Designing a nanobody against a Bdellovibrio EF-hand protein

The site on this EF-hand domain-containing protein, from an unclassified Bdellovibrio, poses a mixed chemical problem. Greasy side chains lie among amides and acidic loops, so a binder must cover hydrocarbon without stranding polar groups. Every structure and outcome here comes from computation, not from an assay.

Target: MKYFLNLLGLLVIAGCSTKPPSDRYVINSIKAADLDNSKSISRQEFKMYFQNRYAQIDAGDSGRLPAKRLCPAIFADRICEGADLNKDGYITIDELYSRLDVEFARVSAGKKDELTYKEFHQALLP

Starting nanobody: DVQLQASGGGSVQAGGSLRLSCVASQNIFENSSVGWYRQVPGSQRERVALIVPGQIEYAGSVEGRFTISRDNAKNSIYLQMNNLKPEDSAVYYCRAIQRRYYWGQGTQVTVSS

The two are predicted to dock like this:
Amino acid sequence: MKYFLNLLGLLVIAGCSTKPPSDRYVINSIKAADLDNSKSISRQEFKMYFQNRYAQIDAGDSGRLPAKRLCPAIFADRICEGADLNKDGYITIDELYSRLDVEFARVSAGKKDELTYKEFHQALLP
Amino acid sequence: DVQLQASGGGSVQAGGSLRLSCVASQNIFENSSVGWYRQVPGSQRERVALIVPGQIEYAGSVEGRFTISRDNAKNSIYLQMNNLKPEDSAVYYCRAIQRRYYWGQGTQVTVSS
């Protein structure tokens, strides 16, 4: 039984919605993103990381994935919020890609082209 | 625009080997998701092998027999296919990703029993 009712009278879905990634996931994601092991993640590395994760999920080569499947699977809910411009519930690779500079700017606080590991971790949080 | 040229297909008896090549017109494979896919007429295209930074994945049906590799200096990826089986017969396509998917035109592999 994944659901239960609380005293507010609404169905509360325990263990659902956007949860932060595990520490192991974050560590592995940083290793995958920091290609040159420079202890920072460049704008290019950031964009490549999410693009590559999209490609991994898209085993059927559709180039178009349901947002409800994609975004939680790669912890990209904040990136995805503005990505589905036509509101059809799907995100194309180019829609995701176009959002990556916006998210990079947000987590870098407008810095140039590098993220700290802490800032990269922020992009994975809901 | 990026163009991918796949080659190296052909006919081989079961148990044989082939090496597929895919050359890109620009430097698109470095640090990208790159892969090989195959399609039998009337079926959906299936992923055979994928390189992402730090990881290589294979379809279970080819693991241990196929090896994907990348040569960034030649703008090329390869698929070494050993111990080929008749069920490996398909058109094989290379793919790269940069803002969108780029596909090669395909190369036919035919394995006879």

Numbering is sequential along each chain, not by an antibody scheme. Target residues are marked as such; all others are the binder's. Each mutant is built on the best design so far, the baseline, and compared with it.

1. Is S32→L in CDR1 beneficial, detrimental or neutral? Prediction: neutral. Serine only grazes target M48 and N52. Leucine rests against target M48, as N31 now does, but the added contact brings no clear advantage. The baseline stands.

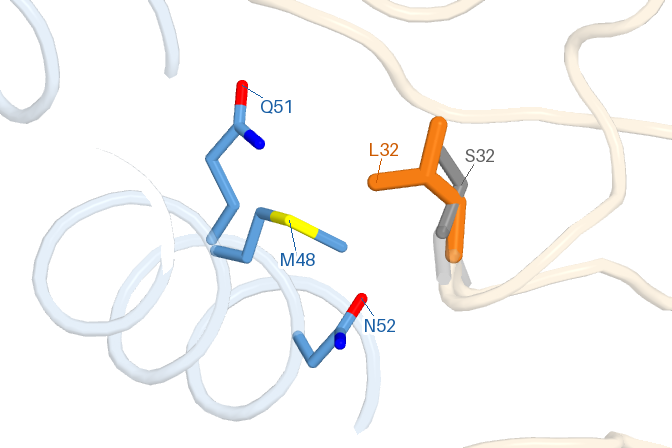
S32→L beside target M48, Q51 and N52, with the old side chain gray, the new one orange and the target blue. Here and below, any dashes link polar atoms that lie close in one sampled model; only those that persist from model to model count as bonds in the text.

2. Which binds more strongly, the baseline or the CDR3 mutant R99→Y, R100→M? Prediction: the baseline. R99 lies against target Y97 and hydrogen-bonds to target Q51 through a backbone group, while R100 brushes target I93. The mutant has no reliable pose, and neither replacement can be blamed alone.

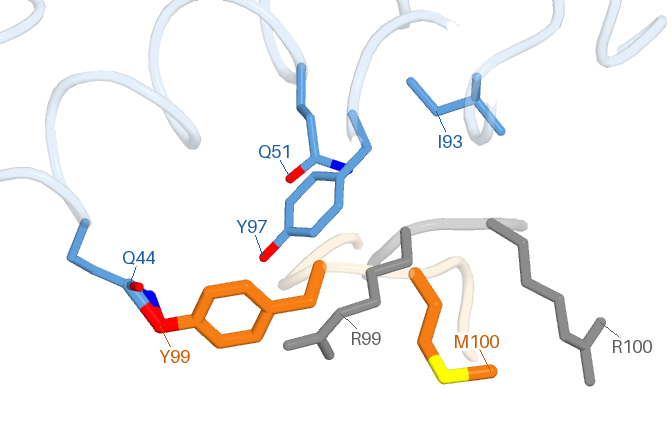
R99→Y and R100→M with target Q44, Q51, I93 and Y97.

3. Does the binder attach better after N31→Q, R99→I and Y101→I? Prediction: no, less well. N31 normally touches target L35, and R99 target Y97. In CDR3, Y101 covers target D58, D61 and G63 and hydrogen-bonds to the first. Isoleucine cannot make that side-chain bond, a possible cause, but the mutant's placement is uncertain.

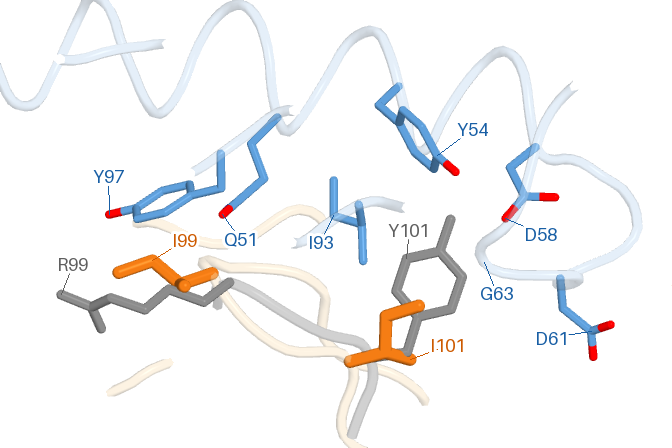
R99→I and Y101→I laid onto the baseline pose, near target Q51, D58, D61 and Y97.

4. Which label fits Y101→S: helpful, harmful or neutral? Prediction: harmful. No dependable pose emerges, but this single replacement shows that the tyrosine matters. Serine keeps a hydroxyl yet is probably too short to reach target D58 or cover the surrounding loop.

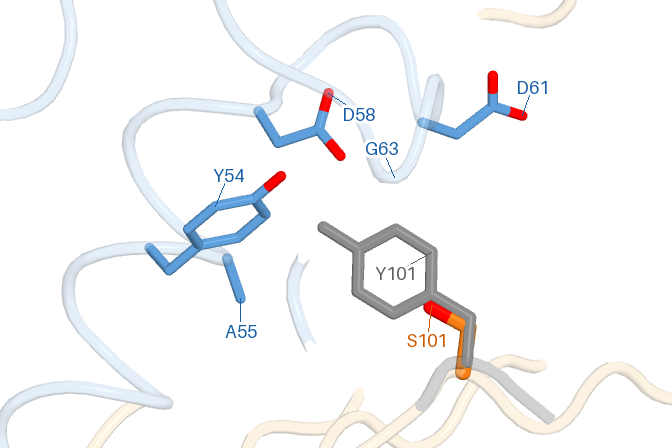
Y101→S laid onto the baseline pose, near target D58, D61 and G63.

5. How does S33→Y, E57→Q, Q98→E rank against the baseline? Prediction: far weaker. In the baseline, S33 sits against target N52, E57 hydrogen-bonds to target Q56, and Q98 skims target Q51. A bulky ring could crowd position 33, but with three changes and no trustworthy pose that remains a guess.

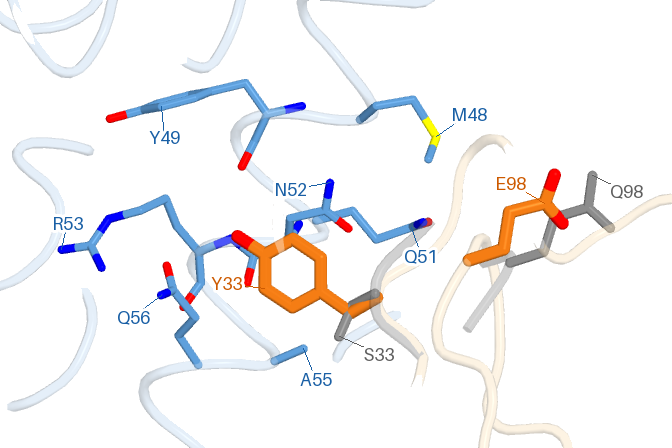
S33→Y and Q98→E laid onto the baseline pose, near target M48, Q51 and N52.

6. Do V52→L, P53→G and Q55→K in CDR2 improve attachment? Prediction: yes. Leucine keeps valine's contact with target Q56, glycine gives up proline's packing on target L35 and N52, and lysine finds no steady partner. Elsewhere, Q98 gains a backbone hydrogen bond to target Q51 and meets target Y97. A more flexible CDR2 may let the binder settle differently, though no replacement is isolated. All three carry forward.

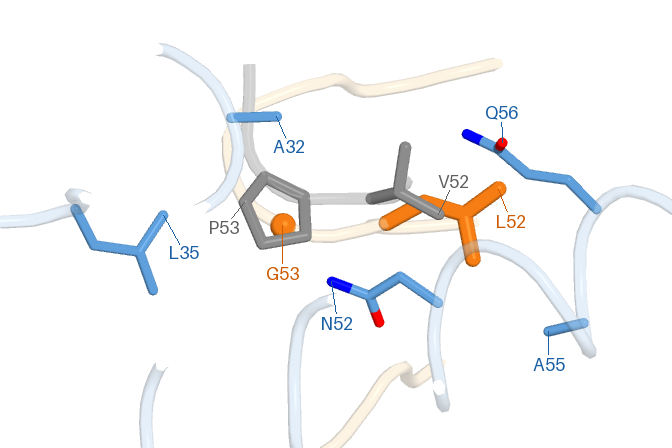
P53→G and V52→L with target L35, N52 and Q56.

7. Is the pair L52→Y, R99→K beneficial, detrimental or neutral? Prediction: beneficial. Position 52 trades target Q56 for target N52. Lysine, long and positive like arginine, preserves both the packing on target Y97 and the baseline's backbone-to-backbone bond with target D94. The credit cannot be divided, and both join the baseline.

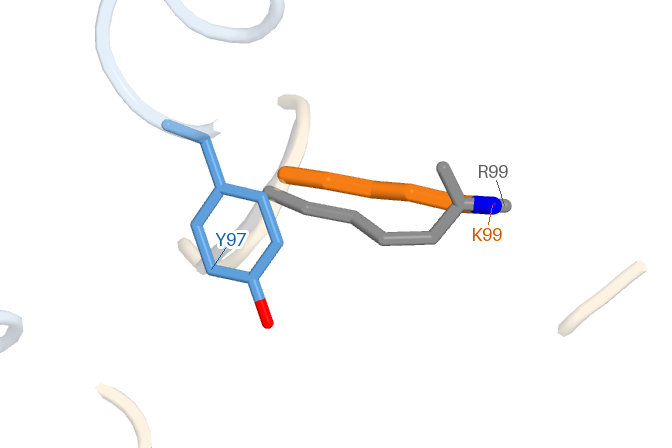
R99→K beside target Y97.

8. Which holds the target more tightly, S32→E with Y101→N or the baseline? Prediction: the baseline, by far. S32 has little contact, whereas Y101 spans target D58, D61, G63 and I93. The mutant cannot be placed reliably. Losing the ring is a plausible cause, although the new negative charge may contribute.

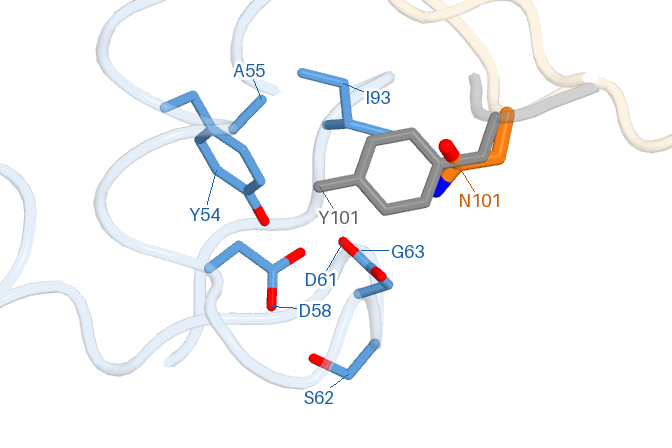
Y101→N laid onto the baseline pose, near target D58, D61, G63 and I93.

9. Does R100→Q make the binder attach better? Prediction: no, about as before. Both side chains merely brush target I93, so the positive charge seems dispensable in this baseline. R100 stays.

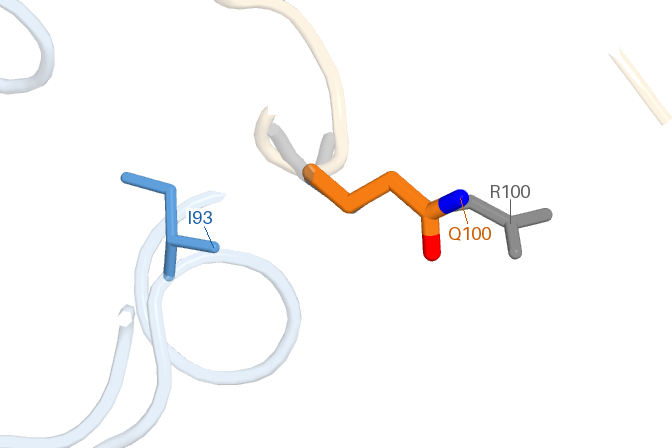
R100→Q beside target I93.

10. What label suits N31→V, R95→N and K99→R together? Prediction: strongly detrimental. In the baseline, N31 touches and hydrogen-bonds to target Q44, R95 forms a salt bridge with target D61, and K99 lies on target Y97. Arginine has already served at 99, so suspicion falls on the other replacements, especially the lost charge at 95. No convincing pose is available to check this.

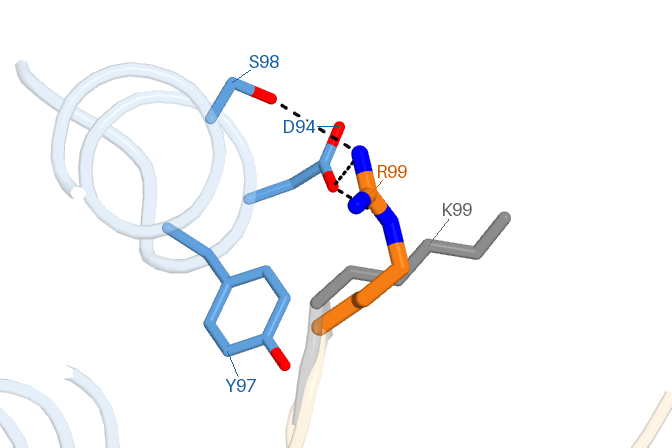
K99→R with target D94, Y97 and S98.

11. Where does I97→F, R100→L, Y101→F rank beside the baseline? Prediction: far below it. Phenylalanine at 101 lacks the hydroxyl for bonding to target D58, and at 97 it may be too bulky where isoleucine meets target I93. R100 has little contact to lose. The pose is unresolved, and the effects cannot be separated.

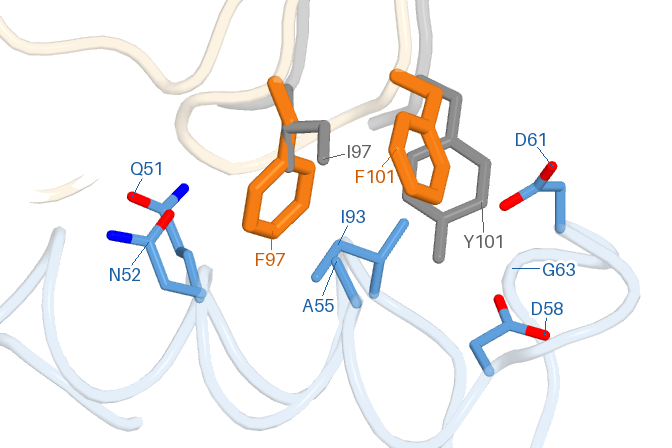
Y101→F and I97→F laid onto the baseline pose, near target Q51, D58, D61 and I93.

12. Does the binder hold on better after S33→P? Prediction: yes. Serine by now only grazes target M48 and N52, whereas proline nestles against target M48 and Q51. Y52 and K55 gain contact with target L35, and I97 with target Q51, although framework R47 loses its bonds to target D58 and D61. Proline's compact, nonpolar ring probably suits this helix face and may stiffen CDR1. It is kept.

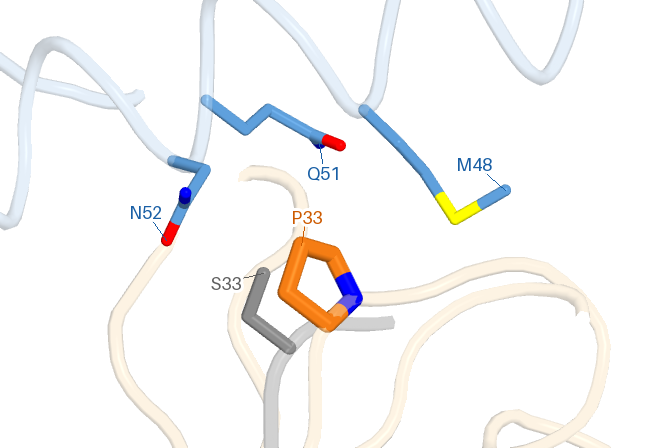
S33→P with target M48, Q51 and N52.

13. Is Y52→L a gain, a loss or neither? Prediction: a gain. Tyrosine touches target L35, while leucine reaches both target L35 and N52. With P33 present, the smaller branched side chain seems to fit better. Leucine returns to the baseline.

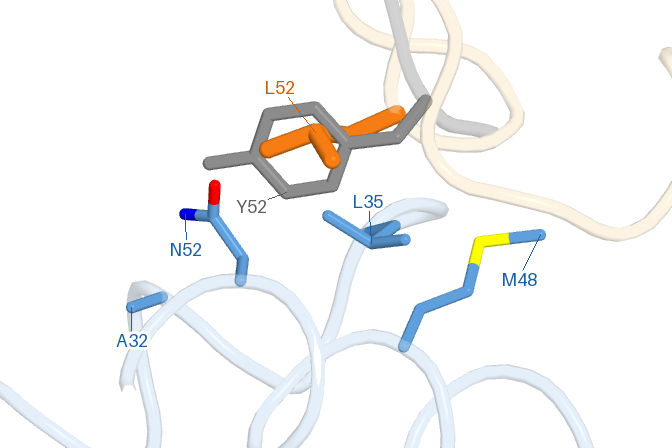
Y52→L with target A32, L35, M48 and N52.

14. Which is stronger, G53→S with Y101→E or the baseline? Prediction: the baseline, by a wide margin. Serine adds packing on target L35 and a hydrogen bond to target N52. Glutamate, however, replaces the ring's broad contact with a negative charge near target D58, and the binder shifts. Repulsion is a likely cause, though it is not tested alone.

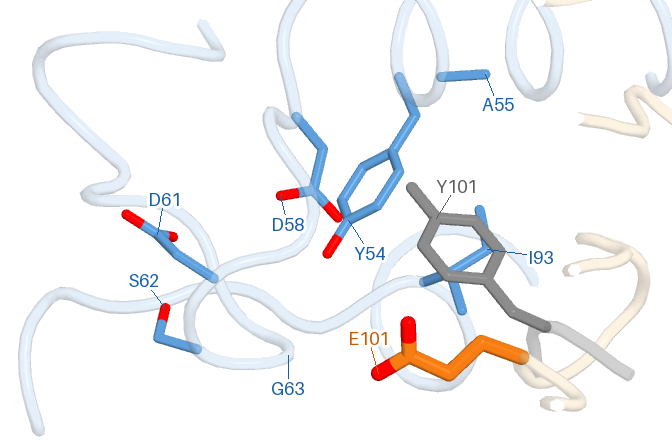
Y101→E with target Y54, D58, D61 and G63.

15. Is attachment improved by R100→K? Prediction: no, it weakens. Lysine retains the charge and the faint touch on target I93, so local contacts do not explain the result. Farther away, P33 leaves target M48 and K55 loses its hydrogen bond to the backbone of target K31.

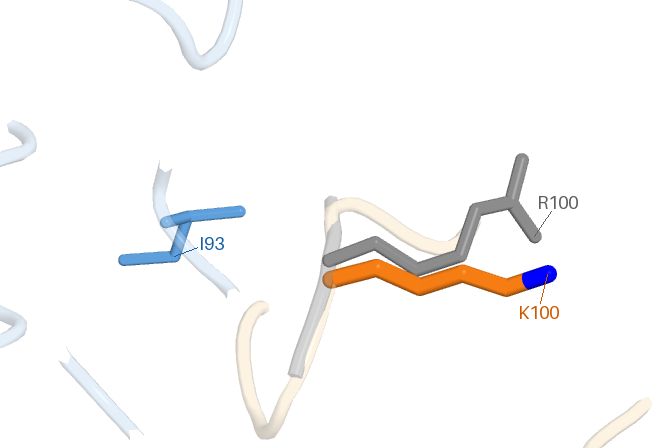
R100→K beside target I93.

16. Is R100→Y favorable, unfavorable or neutral? Prediction: unfavorable. Where arginine skims target I93, tyrosine lies against target D94, and framework Y37 gains a hydrogen bond to target D61. These gains apparently fail to offset P33 losing target M48 and K55 losing target K31 and L35.

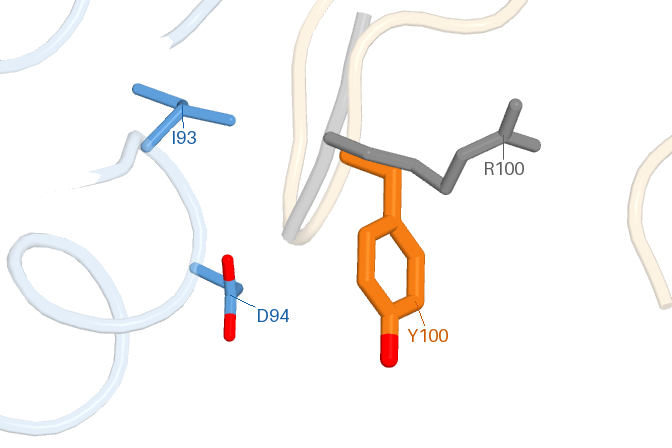
R100→Y with target I93 and D94.

17. Which ranks higher for binding, Q98→S or the baseline? Prediction: the baseline. The backbone hydrogen bond to target Q51 survives, but packing on target Y97 disappears, probably because serine is too short. P33 and K55 again lose target M48 and K31, respectively.

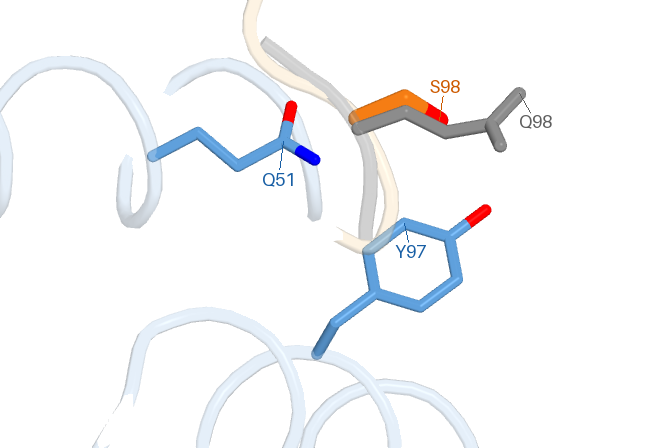
Q98→S with target Q51 and Y97.

18. Does S32→G give a firmer hold? Prediction: no, a weaker one. Neither residue makes much contact, but the binder shifts, parting P33 from target M48, L52 from target N52 and K55 from target K31. Since leucine is tolerated here in the starting design, glycine's flexibility may be what unsettles CDR1.

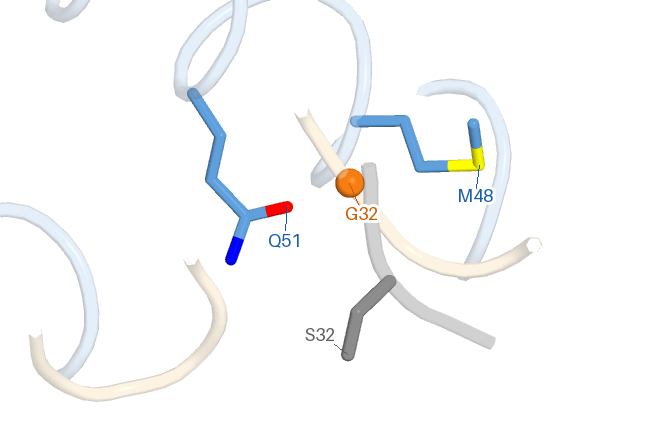
S32→G with target M48 and Q51.

The best design overall is mutant 13, which carries S33→P, V52→L, P53→G, Q55→K and R99→K. It is predicted to bind far better than the start, with moderate confidence in its modelled interface.

Final nanobody: DVQLQASGGGSVQAGGSLRLSCVASQNIFENSPVGWYRQVPGSQRERVALILGGKIEYAGSVEGRFTISRDNAKNSIYLQMNNLKPEDSAVYYCRAIQKRYYWGQGTQVTVSS

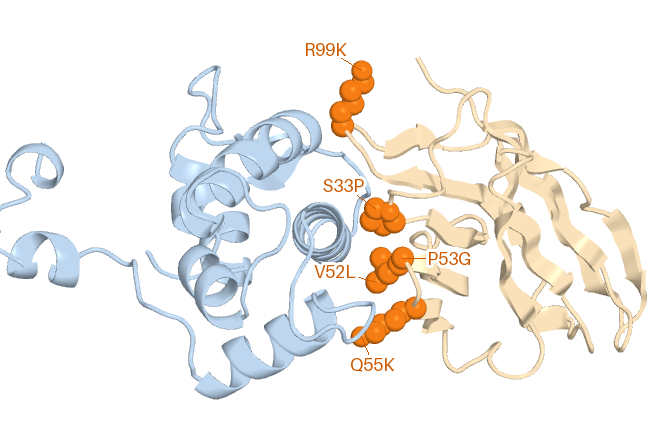
The final complex, with the target pale blue, the binder pale orange and side chains that differ from the start as orange spheres.

What does this target want? At its acidic loop, the predictions favor tyrosine at 101, covering target Y54, D58, D61 and G63 and hydrogen-bonding to the first aspartate. R95 and framework W103 also meet target D61, though neither is tested alone. Along the helices, I97 rests on target Q51 and I93, while long side chains at 98 and 99, glutamine and lysine, reach target Y97.

In CDR1 and CDR2, the predictions favor compact nonpolar residues: proline at 33 against target M48 and Q51, and leucine at 52 against target L35 and N52. N31 touches target Q44, and K55 bonds to the backbone of target K31.

The predictions discourage shrinking Y101 or putting an acid there, shortening Q98, glycine at 32, and lysine or tyrosine at 100. Even a residue with little contact may help position the rest, and an added contact need not improve predicted binding.